Student: Which two chains are we looking at?

Tutor: The target is the glutaredoxin domain-containing protein from Stentor coeruleus, and the binder is a nanobody, numbered straight along the chain rather than by an antibody scheme.

Target sequence: MGCSCSGERGCEEPKDLTEPLFTEIVNSQIEEHEILLYTLAECEKCKKAKNILKQSGVEFEYFDLDKLQDDKKILYTLQKMTNYRKAPYFFYKGTYKGGLHDLEGLIQHGFIK
Starting nanobody: QVQLQESGGGLVQAGGSLRLSCAASGNTFSNYAMGWYRQAPGKEREFVAGISKTTIILADSVKGRFTISRDNAKNTVYLQMNSLKPEDTAVYYCAAASRSTFEEYWGQGTQVTVSS

A model of the two together, with the target as the first chain:
């Protein structure tokens, strides 16, 4: 039985396959940018998250994972770090805050200006 | 884009030391996370050490024996290997990953052979 890494957690545990260089990059990006999104360009929730931040006028950064060469390794890194399998991945002030719903909440309640 | 060239490999007796260098050519050395991997015959390539702007990570198997450092002025990363064991015998590869694109770059490798 072949393992499908999309949607199957079991394939990740037989090896310690974190990519330490990618983990280091994600950590440094989280530290460098107060507001950071990891997104898929074709994902509607990701598009909405970008638009919300653009309309708010705050400074933020994003990376469209599906436009990168090694999107599977980066997705695996994010899934391992957050224990969540779906984009967008929203980071604020150095910590993972969730996805679109969590971003919407922070904007609505004035925690992000 | 970055090009990587390893040097410093060779034959050394167990208990000895060796220093590997990885020279990076290209524009912005600071835009890359740098690291070392190794591959012994018949085994998968495995992580040895990594260095970014703010952090150093060592694989458990080399902690206390290997150290990693970088010289940004020379665009060079070093792997200092002490207390070498025959199990450290492998081809050592320098690797870089772009902080902006996550693109990976690899050197050609340098052989390290530790005799017992």
């Amino acid at each position: 039985m072949g393992c499908s890494c999309s949607g199957e957690r079991g394939c990740e545990e037989p090896k310690d396959l974190t990519e330490p260089l990618f983990t280091e990059i994600v950590n440094s990006q989280i530290e460098e940018h107060e507001i950071l999104l990891y997104t898929l360009a074709e994902c509607e929730k990701c598009k909405k998250a970008k638009n919300i931040l653009k309309q708010s006028g705050v400074e933020f950064e994003y990376f469209d994972l599906d436009k990168l060469q090694d999107d599977k390794k980066i997705l695996y890194t994010l899934q391992k770090m957050t224990n969540y399998r779906k984009a967008p991945y929203f980071f604020y002030k150095g910590t993972y805050k969730g996805g679109l719903h969590d971003l919407e909440g922070l904007i609505q309640h004035g925690f992000i200006k | 884009q970055v090009q990587l060239q390893e040097s410093g490999g060779g034959l050394v007796q167990a208990g000895g030391s060796l220093r590997l260098s990885c020279a990076a050519s290209g524009n912005t050395f600071s835009n890359y996370a740098m690291g070392w991997y190794r591959q012994a015959p018949g085994k998968e390539r495995e992580f040895v050490a990594g260095i970014s702007k703010t952090t150093i990570i060592l694989a458990d198997s080399v902690k206390g024996r290997f150290t990693i450092s970088r010289d940004n002025a020379k665009n060079t990363v070093y792997l200092q290997m002490n207390s070498l064991k025959p199990e450290d015998t492998a081809v050592y590869y320098c690797a870089a990953a772009s902080r902006s694109t996550f693109e990976e770059y690899w050197g050609q490798g340098t052989q390290v052979t530790v005799s017992s």

Every structure and binding outcome we discuss comes from a prediction model, not from a laboratory measurement, so whether any of these designs really binds is unknown.

Student: Where does the nanobody sit on the target?

Tutor: Mostly on helical residues between Thr18 and Glu32, with help from Ile74 in another helix, Phe63 in a strand and Leu68 in a loop. The surface is mixed: Leu21, Phe22, Ile25 and Val26 are greasy, while Glu24, Glu31 and Glu32 are acidic. In the starting model, the binder's CDR3 does much of the work. Its Phe102 lies against Phe22, Ile25, Leu68 and Ile74, and its Arg99 pairs with Glu32 and hydrogen-bonds to Ser28 and Gln29. Ala33 in CDR1 touches Ile25, and Ser52 and Ile57 in CDR2 rest on Glu24.

Student: The first candidate has three mutations: A33I in CDR1, G50N in CDR2 and F102L in CDR3. How does it fare?

Tutor: It is predicted to impair binding severely, so the starting design remains the working design. The model finds no placement it can trust, which leaves no new contacts to compare. Residues 33 and 102 both met greasy target residues before, and Gly50 sat lightly by Leu21 and Glu24. Bulkier side chains at 33 and 50 may crowd the interface, but the three mutations can't be separated.

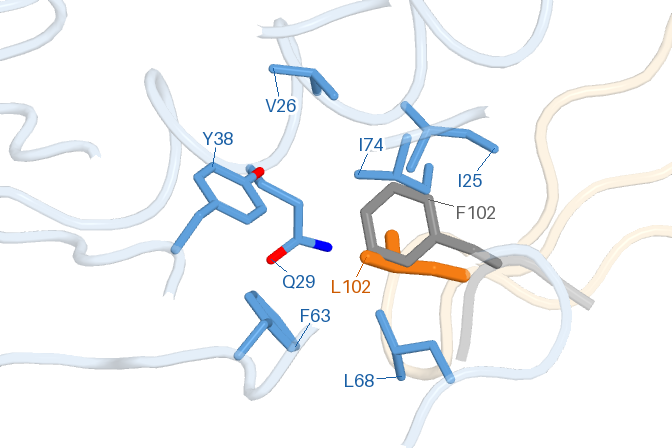
Close-up of F102L, with the old side chain in gray, the new one in orange and target residues including Ile25, Phe63, Leu68 and Ile74 in blue. Dashes in these pictures mark polar contacts in a single prediction; the discussion ignores those that don't recur across predictions.

Student: Next, I57D alone. Ile57 is in CDR2 and leans on the target's Glu24.

Tutor: This candidate is predicted to bind more tightly, and I57D is carried forward. That is surprising on charge alone, because Asp57 now sits near Glu24, another acid. Nearby, the binder's Thr55 gains a hydrogen bond to Glu24, which may help, but the contacts don't fully account for the gain.

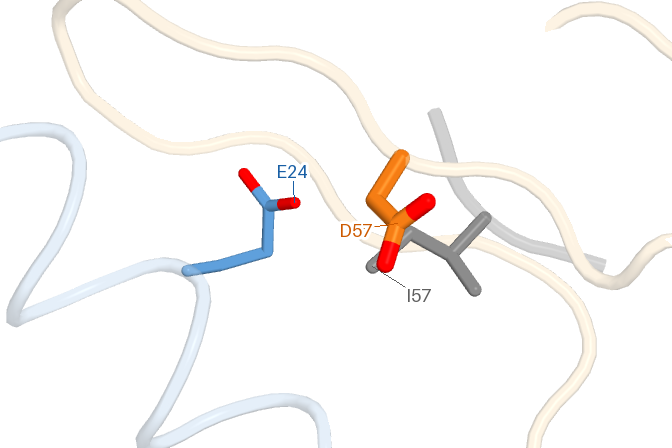
Close-up of I57D beside the target's Glu24.

Student: Now S52N, also in CDR2. Ser52 has only light contact with Glu24 and Ser28.

Tutor: The mutation is expected to reduce affinity, so Ser52 stays. On paper the contacts improve: Asn52 hydrogen-bonds to Ser28 and to the backbone of Glu24, and rests against Glu24 as well. Nothing in them explains the loss, a reminder that more hydrogen bonds need not mean a better prediction.

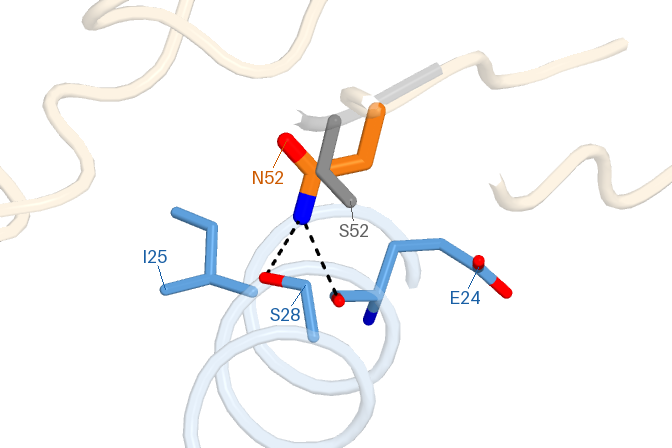
Close-up of S52N, with the target's Glu24, Ile25 and Ser28.

Student: What about I56L? Ile56 is another CDR2 residue that lightly brushes Glu24.

Tutor: Predicted binding is essentially unchanged, and the working design keeps Ile56. The backbone of Leu56 picks up a hydrogen bond to Glu24, but the two side chains are similar in size and greasiness, which probably explains why so little changes.

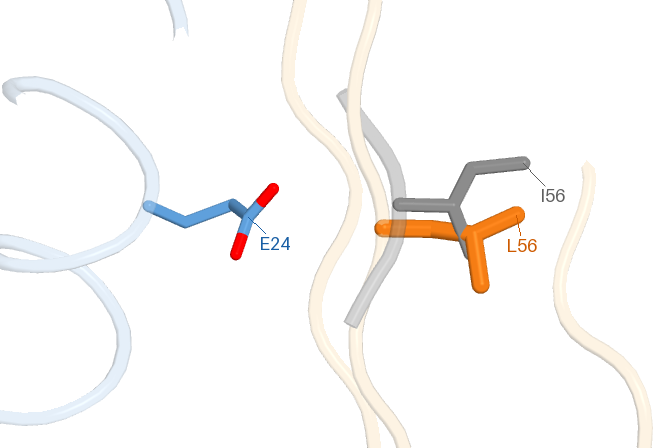
Close-up of I56L near the target's Glu24.

Student: The next candidate carries A95G, at the start of CDR3, where Ala95 lightly meets Leu21.

Tutor: It is predicted to bind much more weakly, and Ala95 is kept. Residue 95 itself still has only a slight contact with Leu21. Its neighbor Ala97 no longer reaches Phe22, but that seems a small change for so large a drop, so the contacts leave most of it unexplained.

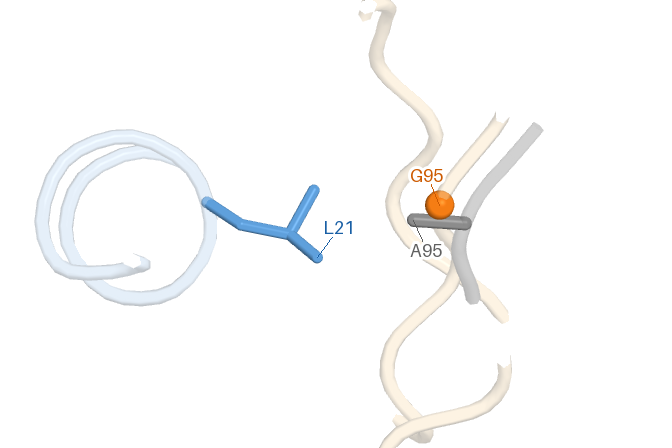
Close-up of A95G beside the target's Leu21.

Student: Then three together: G35I at the end of CDR1, with A95S and E103G in CDR3.

Tutor: This set is predicted to impair binding, and none of it is kept. Ile35 gains contact with Leu21 and Phe22, yet the whole binder shifts. Phe47 leaves Pro20, Lys53 loses its salt bridge with Glu32, and residues 95 and 103 lose their slight contacts. The added bulk at 35 may drive the shift, though the trio can't be untangled.

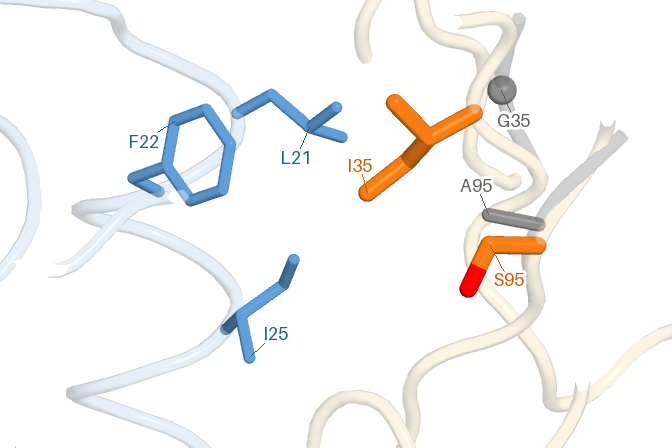
Close-up of G35I and A95S, with the old binder laid onto the new pose and the target's Leu21, Phe22 and Ile25.

Student: R99N goes to the middle of CDR3. Arg99 touches Ile25, bonds to Ser28 and Gln29, and pairs with Glu32.

Tutor: Affinity is expected to fall, so Arg99 remains. Asn99 keeps only the backbone hydrogen bond to Gln29. The likely reason is that this shorter, uncharged side chain cannot replace the salt bridge with Glu32.

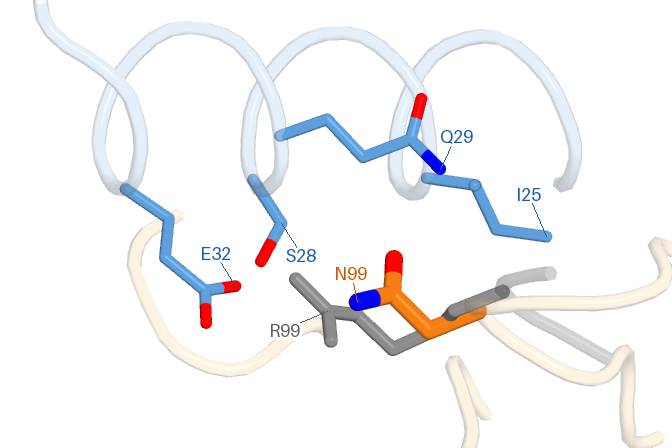
Close-up of R99N, with the target's Ile25, Ser28, Gln29 and Glu32.

Student: And R99T, at the same position?

Tutor: It too is predicted to bind more weakly than the working design, which still has Arg99. Thr99 holds on to Ile25 and the backbone bond to Gln29, but the links to Ser28 and Glu32 are gone. That fits the same inference: the positive charge matters here. Changes nearby, such as Ala33 losing Ile25, may add to the effect.

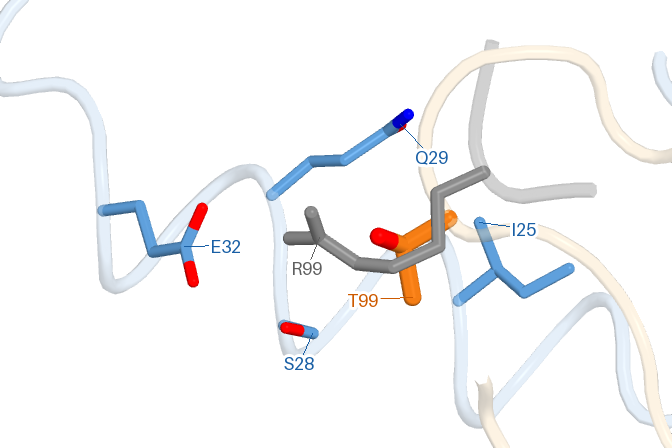
Close-up of R99T, with the target's Ile25, Ser28, Gln29 and Glu32.

Student: Another triple in CDR3: S98N, T101V and F102L. Ser98 and Thr101 have slight contacts, with Ile25 and Leu68.

Tutor: The candidate is predicted to impair binding severely, and the working design is unchanged. Again the model settles on no dependable placement, so the contacts can't tell us why. Phe102 held the largest greasy contact of the three, and leucine is smaller and not aromatic, but the blame can't be assigned to one mutation.

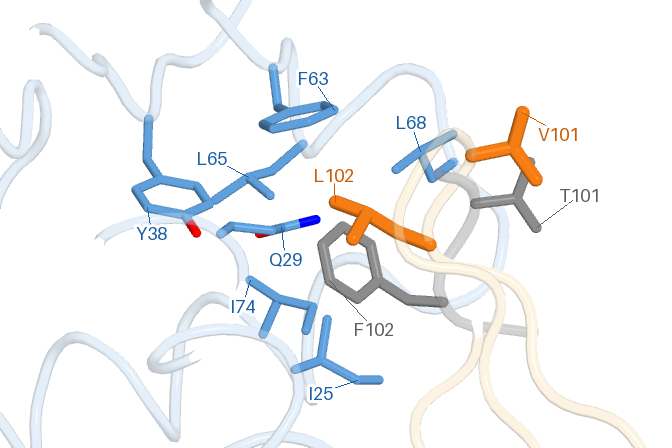
Close-up of F102L and T101V, with target residues including Ile25, Phe63, Leu68 and Ile74.

Student: Now S52A and T55S in CDR2, together with S100R in CDR3, where Ser100 lightly touches Phe63 and Leu68.

Tutor: Together they are predicted to improve binding, and all three join I57D in the working design. Ala52 now rests on Glu24, Ser55 keeps the hydrogen bond to Glu24 that Thr55 made, and Arg100 still has only a slight contact with Phe63. Phe102 also reaches Val26, while Ala97 loses Phe22. Which mutation earns the gain is unknown.

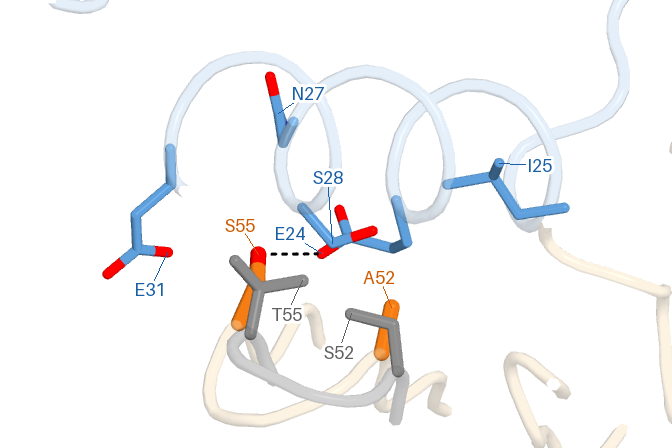
Close-up of T55S and S52A, with target residues including Glu24, Ser28 and Glu31.

Student: R99L, F102A and E104P replace three CDR3 residues at once. Glu104 lies against Glu19 and Phe22, with Asp70 close by.

Tutor: That candidate is predicted to bind more weakly, so all three original residues stay. The pose shifts. Leu99 finds greasy neighbors in Ile25, Phe63 and Ile74 but gives up the salt bridge with Glu32, and Ala102 loses Phe102's contacts with Phe22, Ile25, Val26 and Ile74. Pro104 moves to Thr18 and Leu21. Losing the large aromatic ring is a plausible cost, but the mutations came as a group.

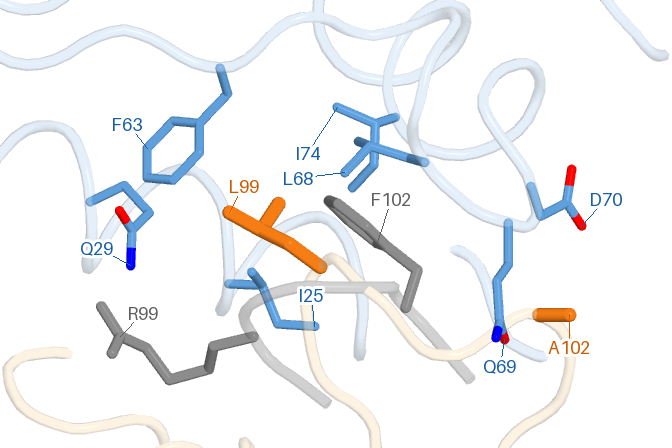
Close-up of R99L and F102A, with the old binder laid onto the new pose and target residues including Ile25, Phe63 and Ile74.

Student: S55R puts a long positive side chain in CDR2, where Ser55 hydrogen-bonds to Glu24.

Tutor: It is expected to reduce affinity, and Ser55 is retained. Arg55 forms salt bridges with both Glu24 and Glu31 and covers Asn27 and Ser28, so the local contacts look richer. Phe102 loses Val26, but that hardly settles the matter, and the result stays largely unexplained.

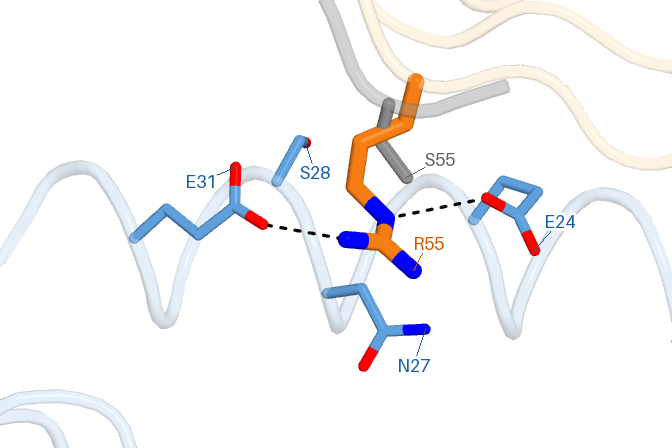
Close-up of S55R, with the target's Glu24, Asn27, Ser28 and Glu31.

Student: D57N would remove the negative charge that sits near Glu24.

Tutor: Even so, binding is predicted to weaken, and Asp57 stays. Asn57 still touches Glu24 and adds a hydrogen bond to it. Simple charge repulsion would have suggested the opposite result, so the contacts don't show why aspartate is favored.

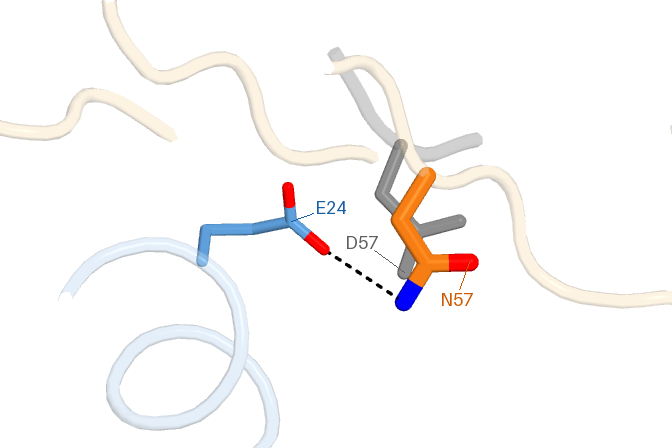
Close-up of D57N beside the target's Glu24.

Student: A33N returns to CDR1. In the working design, Ala33 touches Leu21 and Ile25.

Tutor: This mutation is predicted to impair binding severely, so Ala33 is kept. No reliable placement emerges from the model. A plausible reason is that asparagine is larger and polar, a poor match for two greasy neighbors.

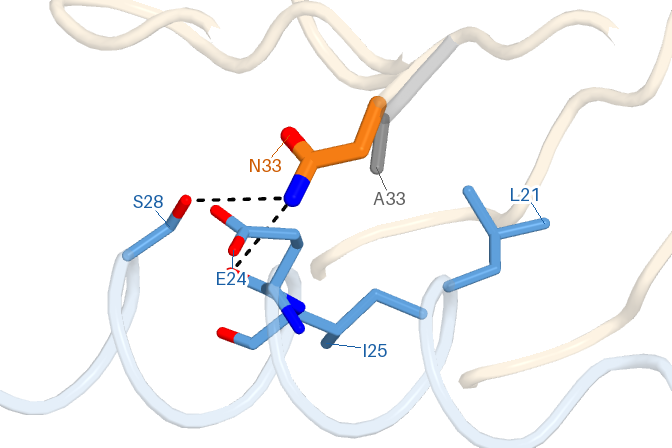
Close-up of A33N, with the target's Leu21, Glu24, Ile25 and Ser28.

Student: F102Y keeps the aromatic ring and adds a hydroxyl. Phe102 now lies against Phe22, Ile25, Val26 and Ile74.

Tutor: Affinity is expected to drop sharply, and the working design holds on to Phe102. Tyr102 keeps Phe22, Ile25 and Ile74, trades Val26 for Leu68, and gains a hydrogen bond to Gln29. The likely cost is placing a polar group in such greasy surroundings.

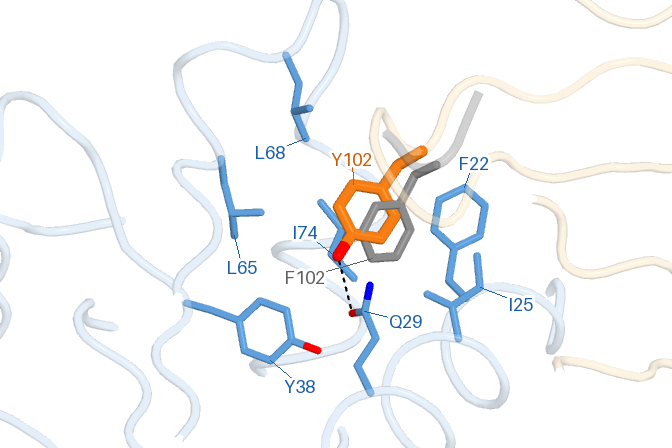
Close-up of F102Y, with target residues including Phe22, Ile25, Gln29 and Ile74.

Student: E104T changes the CDR3 residue that sits near two target acids, Glu19 and Asp70.

Tutor: This one is predicted to bind far more tightly, and E104T is carried forward. Thr104 makes only slight contact with Thr18, Phe22 and Asp70, so the gain probably comes from removing a negative charge from an acidic neighborhood. Elsewhere, the binder's Tyr37 moves from Glu19 to Leu17, and Ala97 regains Phe22.

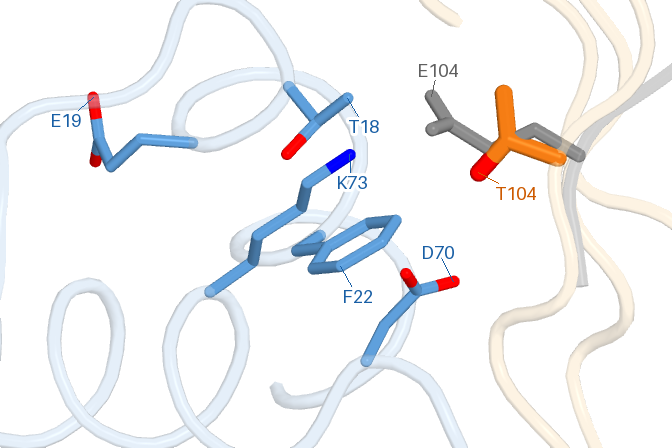
Close-up of E104T, with the target's Thr18, Glu19, Phe22, Asp70 and Lys73.

Student: F102D places an acid where the phenylalanine was.

Tutor: It is predicted to bind much more weakly, so Phe102 stays. Asp102 loses all four greasy partners and instead meets Lys73, partly through its backbone. Arg99 also leaves Ser28, Gln29 and Glu32 for a salt bridge with Asp71. A small charged side chain is presumably a poor substitute for a greasy ring here.

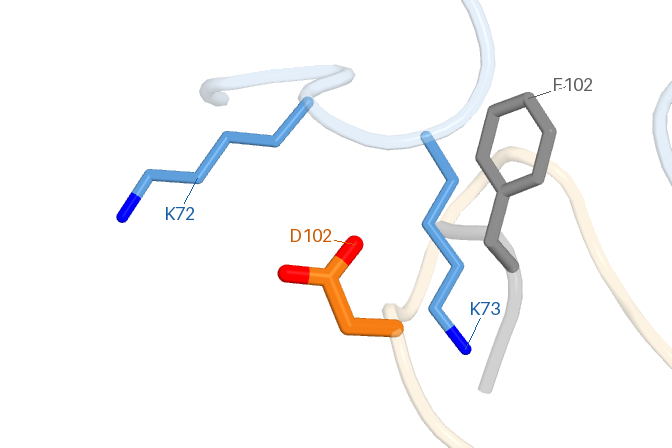
Close-up of F102D, with the old binder laid onto the new pose and the target's Lys72 and Lys73.

Student: A33V, D57L and E103R come together, spanning all three CDRs.

Tutor: The combination is predicted to impair binding, and none of it is adopted. Val33 trades Leu21 for Glu24 while keeping Ile25, Leu57 has only a slight contact with Pro20 and Glu24, and Arg103 stays at the edge near Gln69 and Asp70. Ala52 also leaves Glu24, and Lys53 loses its salt bridge with Glu32. No single mutation can be blamed.

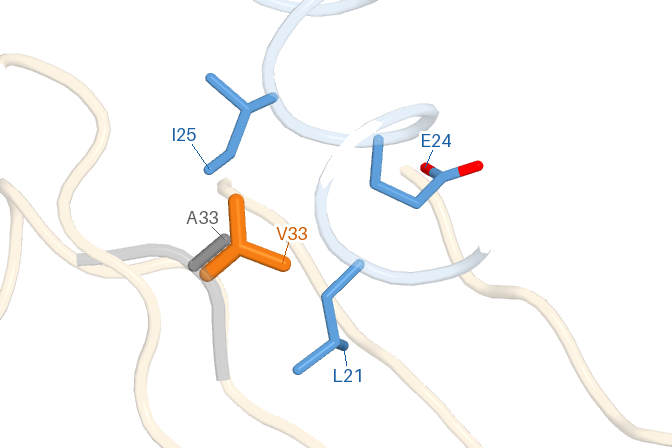
Close-up of A33V, with the target's Leu21, Glu24 and Ile25.

Student: So which design comes out on top?

Tutor: The one carrying S52A, T55S, I57D, S100R and E104T, which is predicted to bind far more tightly than the starting nanobody.

Final design: QVQLQESGGGLVQAGGSLRLSCAASGNTFSNYAMGWYRQAPGKEREFVAGIAKTSIDLADSVKGRFTISRDNAKNTVYLQMNSLKPEDTAVYYCAAASRRTFETYWGQGTQVTVSS

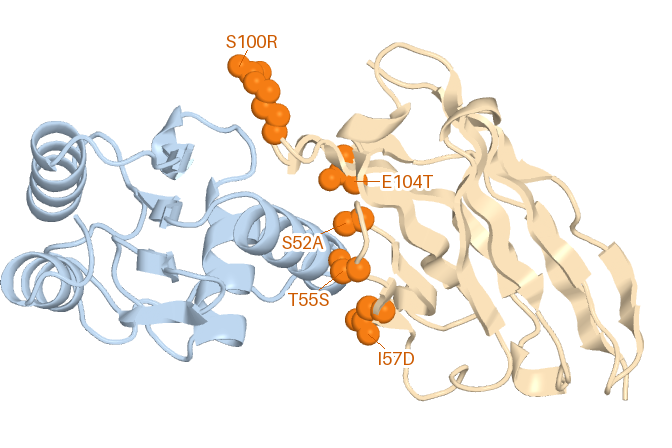
The whole final complex, with the target in pale blue, the binder in pale orange and the side chains that differ from the start as orange spheres.

Student: What does this target want from a binder?

Tutor: The predictions favor a greasy anchor in CDR3 beside a positive charge. At 102, phenylalanine suits Phe22, Ile25, Val26 and Ile74; tyrosine and aspartate are each predicted to be much worse, and leucine and alanine appeared only in weaker groups. At 99, arginine is favored for reaching Glu32 and Ser28, since asparagine and threonine each fall short.

Near Leu21 and Ile25, position 33 favors small, greasy alanine. Asparagine does badly there, while valine and isoleucine were seen only in losing combinations. Alanine is also favored over glycine at 95. At 104, avoid an acid beside Glu19 and Asp70; uncharged threonine is strongly favored over glutamate.

CDR2 calls for more caution. Position 57 favors aspartate over isoleucine or asparagine, despite Glu24 nearby. Small residues are favored at 52 and 55, where asparagine and arginine respectively lose ground despite richer contacts, but the benefit of Ala52 and Ser55 was seen only alongside S100R. The broader lesson is to protect the greasy anchor and the Arg99 pairing first, and not to judge a mutation by its number of polar contacts alone.